Engineer: The target is a glyoxalase-like domain-containing protein from Gordonia amarae. Where does our 78-residue minibinder sit on it?

Target: MLELTDPEQKIQADDVRRTAEFWSAALGLSVSEAGDGAAALFDERHTVRMTVYPEQVGRQTLSKDTPIELRAYDTQDVVAAVERLTALGAGPLVGDSYPAHPGHASLTDPAGNVVSIRSALPAKPQ

Starting binder: SPEEIRRLVERNAENASREELREGFDSLIRMYYRRGLLTEEIARAMMRAFRPYLSGAERRRRRRLLRRLLREARRRAQ

Analyst: The site combines the target's N-terminus, Arg45, the stretch from Arg71 to Asp77 and the loop from Ala120 to Lys124. Every structure and binding outcome here is computed rather than measured. Each trial modifies the reference, meaning the best binder so far, and is compared with it.

Engineer: Would Met46 to Phe with Glu58 to Asp make the binder better?

Analyst: Probably not; it is predicted to be worse. Neither original residue, in binder helices 3 and 4, has a steady target contact, and the variant cannot be placed confidently. The contacts don't explain this loss.

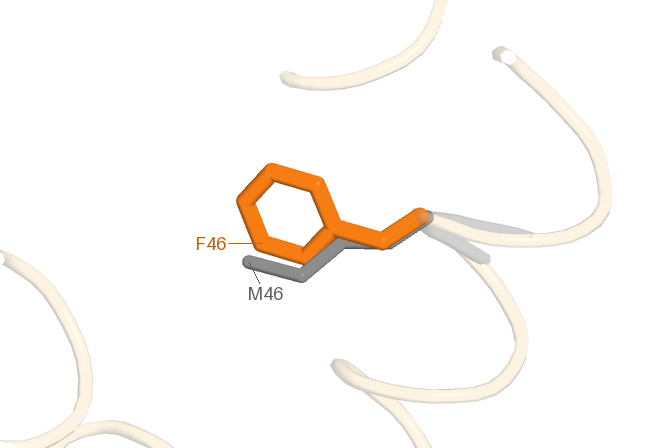
Met46 to Phe, overlaid on the reference pose, with the old side chain gray and the new orange; target residues, otherwise blue, are too distant to appear. Only one of the repeated predictions is pictured each time, with dashes for its possible hydrogen bonds; the text follows the consensus of the predictions, so the two can differ.

Engineer: Tell me whether Glu20 to Asp, Gly36 to Ile and Arg76 to Lys together gain or lose affinity.

Analyst: They lose predicted affinity, and the binder's position becomes uncertain. Binder Glu20 had rested against target Pro122 and formed a salt bridge with target Lys124, while binder Gly36 and Arg76 lay beside target Arg45. The shorter Asp may reach poorly, but any of the substitutions could be responsible.

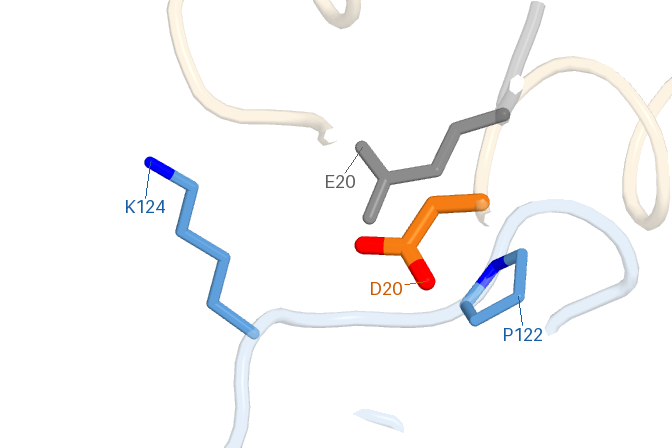
Glu20 to Asp, with target Pro122 and Lys124.

Engineer: Claim: Asn15 to Asp, Ala16 to Tyr and Arg35 to Gln give a better binder. Agree or disagree?

Analyst: Agree; it is predicted to bind far better and becomes the reference. In a binder loop, Ala16 only grazed target Lys124, whereas Tyr lies against target Leu121 and Pro122 and hydrogen-bonds to the proline's backbone. Binder position 15 loses its backbone hydrogen bond to target Lys124, and position 35 keeps target Glu3 but loses Met1. The tyrosine is a plausible source of the gain, though this trial doesn't isolate it.

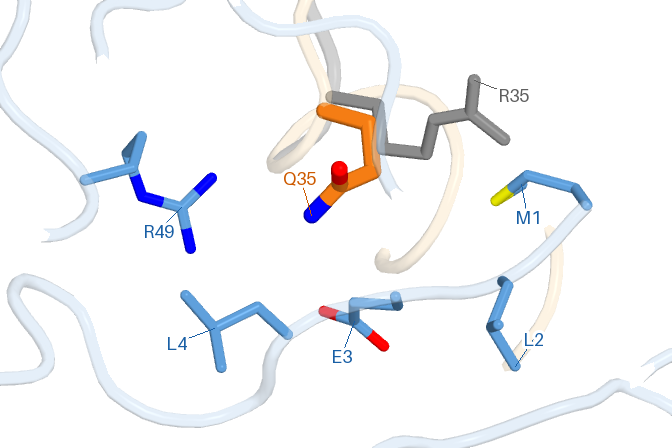
Arg35 to Gln, with target Met1, Leu2 and Glu3.

Engineer: If Leu28 to Ile and Met31 to Ala went in, would the complex be more or less stable?

Analyst: Far less stable in the prediction, with no reliable placement. Both helix 2 residues had touched target Tyr73, and binder Met31 also reached neighbors such as target Arg71. Ala removes most of that side chain and Ile branches closer to the backbone, so either could spoil the fit.

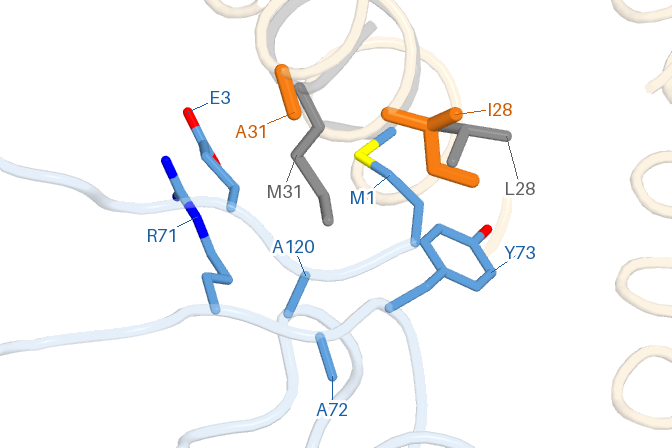
Leu28 to Ile and Met31 to Ala, overlaid on the reference pose, with target Met1, Arg71 and Tyr73.

Engineer: Give a verdict on Ser27 to Glu with Ala73 to Glu: tighter, looser or the same?

Analyst: Tighter, as modelled, so both enter the reference. Binder Glu27 rests on target Ala120, which Ser scarcely reached. In helix 4, binder Glu73 forms a salt bridge with target Arg45, where Ala had no steady contact. The backbone of binder Gly24 also gains a hydrogen bond to target Tyr73. Pairing opposite charges plausibly helps, but the contributions can't be separated.

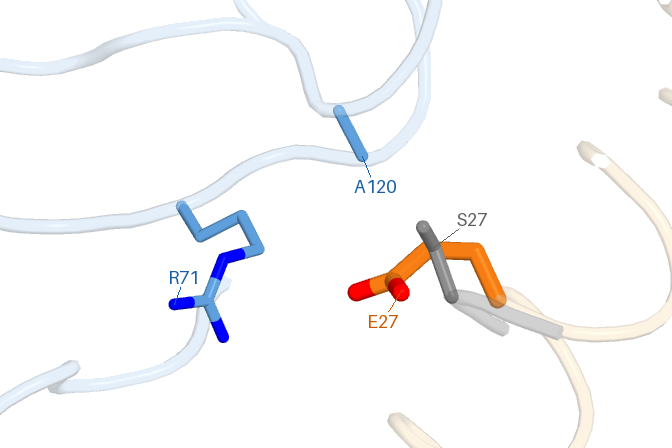
Ser27 to Glu, with target Arg71 and Ala120.

Engineer: Would Arg76 to Phe improve the binder?

Analyst: Probably not; predicted binding is about unchanged, so the reference stays. Phe still touches target Arg45 and removes a close pairing of positive charges, while binder Glu27 loses target Ala120. Either the effects offset each other or neither matters much.

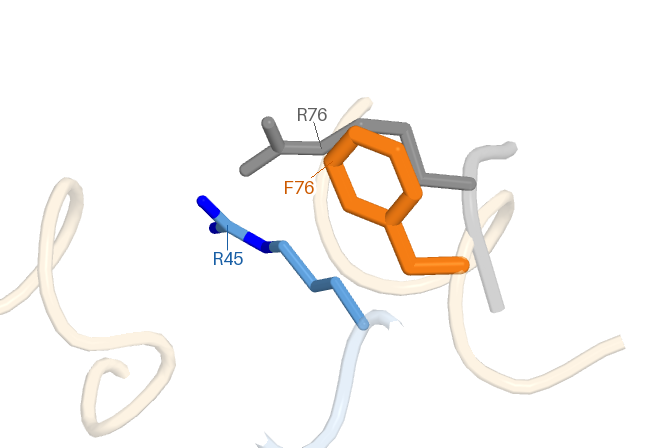
Arg76 to Phe, with target Arg45.

Engineer: Does Glu20 to Asp with Glu73 to Ala gain or lose affinity?

Analyst: It loses affinity in the prediction. The salt bridges these residues made with target Lys124 and Arg45 disappear: Asp only skims target Leu121 and Pro122, and Ala has no lasting contact. Binder Asp15 pairs with target Lys124 instead, apparently without making up the difference.

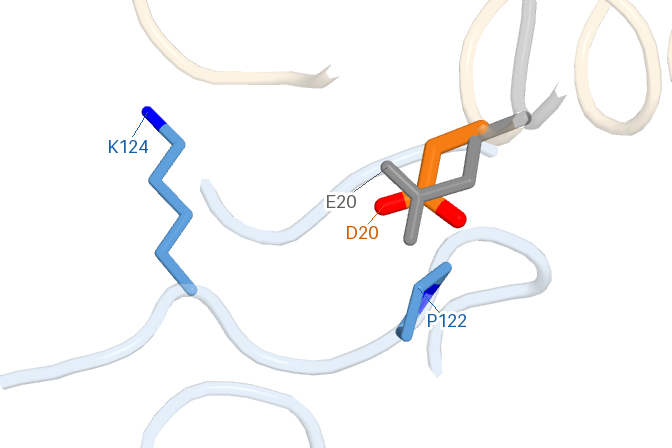
Glu20 to Asp, beside target Pro122 and Lys124.

Engineer: Claim: Gly24 to Ile with Gly36 to Asp beats the reference. Agree or disagree?

Analyst: Disagree; predicted binding is far worse, with no dependable arrangement. Binder Gly24, in helix 2, sits close enough to hydrogen-bond to target Tyr73 through its backbone, so Ile may not fit. Binder Gly36 brushes target Glu44 and Arg45, where Asp would meet mixed charges and could also strain the binder's loop.

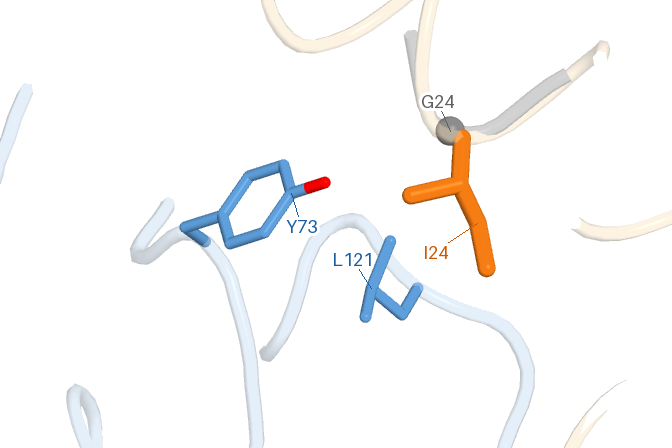
Gly24 to Ile, with target Tyr73 and Leu121.

Engineer: With Met31 to Leu alone, would the complex be more or less stable?

Analyst: Less stable, as computed. Met lies across target Met1, Arg71, Ala72 and Tyr73. Leu keeps target Arg71 and Tyr73 and adds Glu3, but loses the others. Both side chains are hydrophobic, so the longer, flexible Met probably follows this surface better.

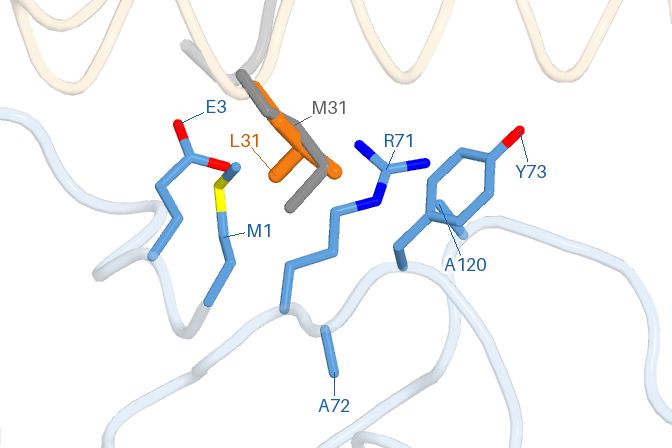
Met31 to Leu, with target Met1, Glu3, Arg71, Ala72 and Tyr73.

Engineer: Your verdict on Arg11 to Gln, Tyr16 to Phe and Leu28 to Phe: tighter, looser or the same?

Analyst: Far looser by prediction, and the variant has no trustworthy position. Neutral Gln cannot replace the salt bridges from binder Arg11 to target Asp74 and Asp77. Binder Phe16 lacks a hydroxyl to offer the backbone of target Pro122, and binder Phe28 may crowd target Tyr73. Each is a possible cause.

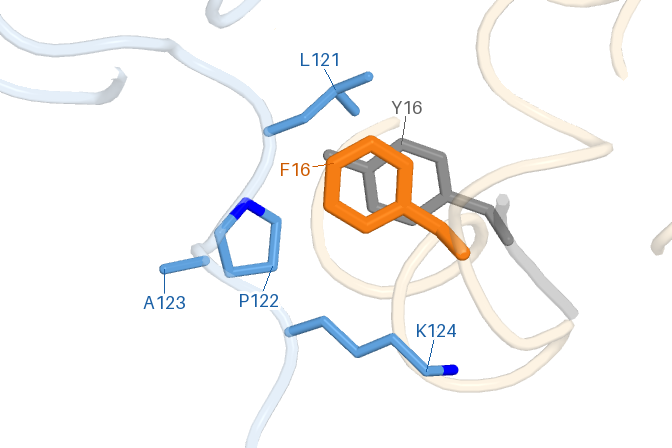
Tyr16 to Phe, with target Leu121 through Lys124.

Engineer: Would Tyr16 to Trp, Gly36 to Arg and Glu73 to Gln make it better?

Analyst: Probably not; the prediction is far worse, despite some new contacts elsewhere. Trp keeps target Leu121 but loses Pro122 and Lys124. At target Arg45, binder Gln73 gives up the salt bridge, binder Arg36 brings a like charge close, and binder Arg76 loses contact. Poorer loop fit and repulsion may both contribute.

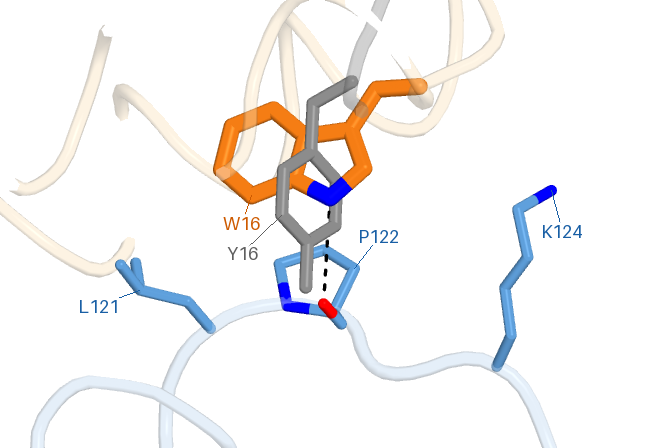
Tyr16 to Trp, with target Leu121, Pro122 and Lys124.

Engineer: Tell me whether Tyr16 to Met alone gains or loses affinity.

Analyst: It loses predicted affinity. Met touches target Leu121 but gives up the packing on target Pro122 and Lys124, along with the hydrogen bond. Elsewhere, binder Asp15 gains a backbone hydrogen bond to target Lys124, and binder Met31 loses target Ala72. This isolates position 16 and suggests that a flexible hydrophobic chain cannot replace Tyr's ring and hydroxyl.

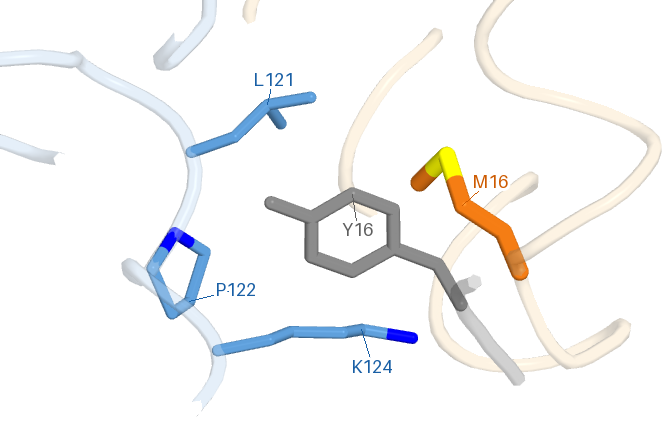
Tyr16 to Met, with target Leu121, Pro122 and Lys124.

Engineer: Claim: Leu8 to Val, Tyr16 to Ala and Gln35 to Met improve binding. Do you agree?

Analyst: I disagree; modelled binding is worse. Val still meets target Tyr73, and Met still meets target Met1 and Glu3, but Ala leaves just a glancing contact with target Lys124. Losing the tyrosine is the likeliest cause, although binder Glu4 also comes near the like-charged target Asp77.

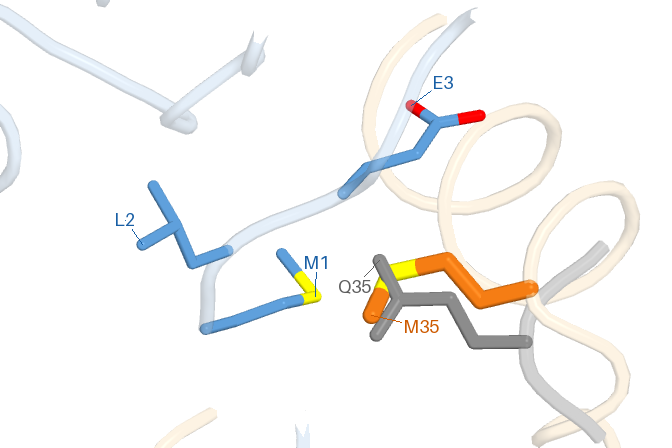
Gln35 to Met, with target Met1, Leu2 and Glu3.

Engineer: If Leu28 to Ile and Arg34 to Lys went in, would stability rise or fall?

Analyst: The complex is expected to be far less stable, and its geometry is uncertain. Binder Leu28 had pressed against target Tyr73, while binder Arg34 paired with target Glu3 near target Arg71. These substitutions keep hydrophobicity and charge but alter shape and reach. Both trials containing binder Ile28 fare badly, which casts suspicion on it without isolating it.

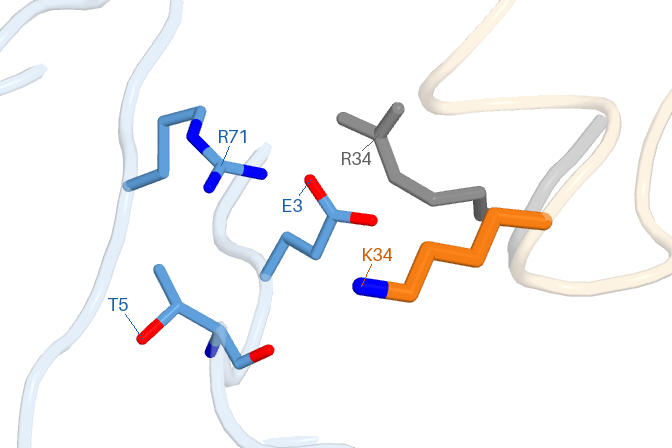
Arg34 to Lys, overlaid on the reference pose, with target Glu3, Thr5 and Arg71.

Engineer: Give a verdict on Leu8 to Ser, Asn12 to Gln and Glu20 to Lys.

Analyst: Far looser predicted binding, with no convincing placement. Small, polar Ser would cover target Tyr73 less well than Leu. Gln may overshoot the hydrogen bond Asn made to target Asp74, and Lys puts a positive charge where Glu paired with target Lys124. Their shares of the loss are unknown.

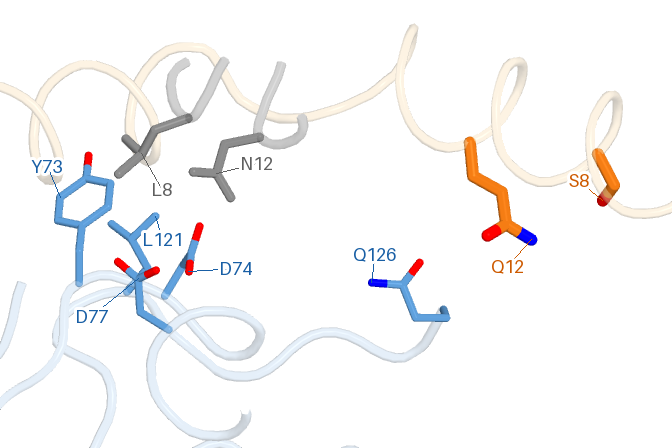
Asn12 to Gln and Leu8 to Ser, overlaid on the reference pose, with target Tyr73, Asp74 and Leu121.

Engineer: Would Asn12 to Trp, Gly56 to Pro and Arg74 to Glu make a better binder?

Analyst: Probably not; it is computed to be far worse and finds no clear position. Binder Asn12 had fitted against target Asp74 and Leu121, where Trp may be too bulky. The other positions had no steady target contact, though substitutions there could disturb binder helix 4.

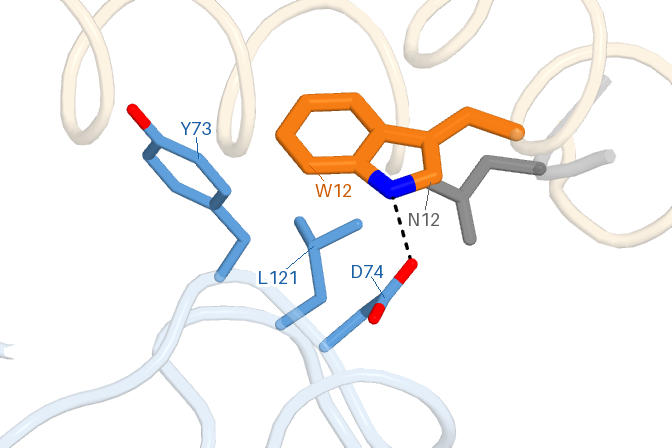
Asn12 to Trp, with target Tyr73, Asp74 and Leu121.

Engineer: Do Asp15 to Ser, Gln35 to Phe and Arg76 to Val gain or lose affinity?

Analyst: They lose a great deal of predicted affinity. Ser grazes target Lys124 as Asp did, Phe adds target Leu2 to its Met1 and Glu3 contacts, and Val still touches target Arg45. Binder Met31 loses target Arg71, but the contacts don't readily explain so large a drop.

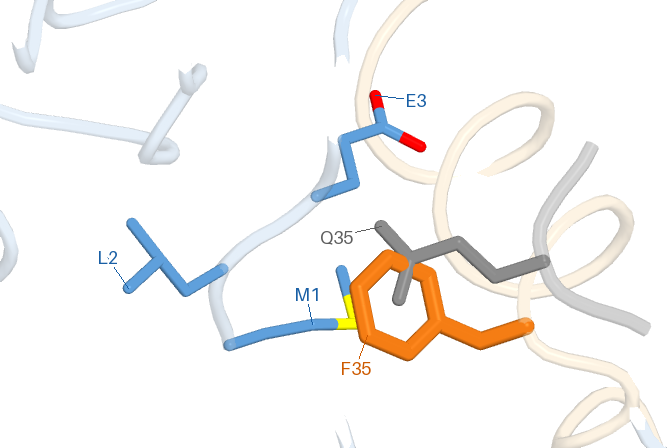
Gln35 to Phe, with target Met1, Leu2 and Glu3.

Engineer: Claim: the Glu4 to Tyr variant binds better than the reference. Agree or disagree?

Analyst: Agree; it is predicted to bind better and is carried forward. Glu, early in binder helix 1, had no steady contact. Tyr lies against target Met1 and Asp77, hydrogen-bonding to the former's backbone and to the latter. Its ring and hydroxyl seem to suit this partly hydrophobic, partly acidic patch, even though binder Glu27 loses target Ala120.

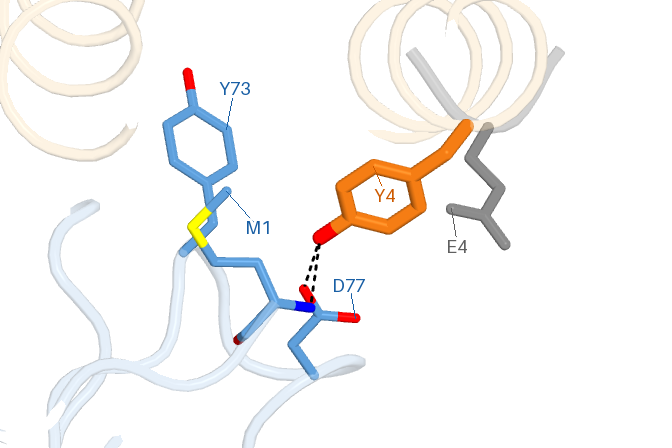
Glu4 to Tyr, with target Met1, Tyr73 and Asp77.

Engineer: Which design is best overall?

Analyst: That one, with a confident modelled interface and far better predicted binding than the start. It carries Glu4 to Tyr, Asn15 to Asp, Ala16 to Tyr, Ser27 to Glu, Arg35 to Gln and Ala73 to Glu.

Final binder: SPEYIRRLVERNAEDYSREELREGFDELIRMYYRQGLLTEEIARAMMRAFRPYLSGAERRRRRRLLRRLLREERRRAQ

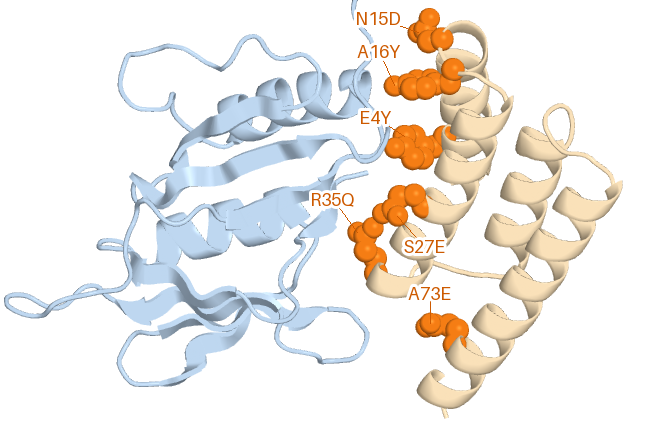
The final complex, with the target pale blue, the binder pale orange and side chains that differ from the start as orange spheres.

Engineer: So what does this target want from a binder?

Analyst: The predictions most directly favor binder Tyr4 against target Met1 and Asp77, binder Tyr16 against target Leu121 and Pro122, and flexible binder Met31 across target Met1, Arg71 and Tyr73. A single substitution supports each.

Combined trials give less certain guidance. Around target Tyr73, they favor hydrophobic Leu8 and Leu28 and tiny Gly24 on the binder. They also favor matched polar partners: binder Arg11 for target Asp74 and Asp77, binder Asn12 for target Asp74, binder Arg34 for target Glu3, binder Glu20 for target Lys124, and binder Glu73 for target Arg45.

The predictions lean against bulk at binder positions 12 and 24, Ile at 28, and removing or reversing those paired charges. Even conservative swaps deserve caution, because shape and reach appear to matter alongside chemical class.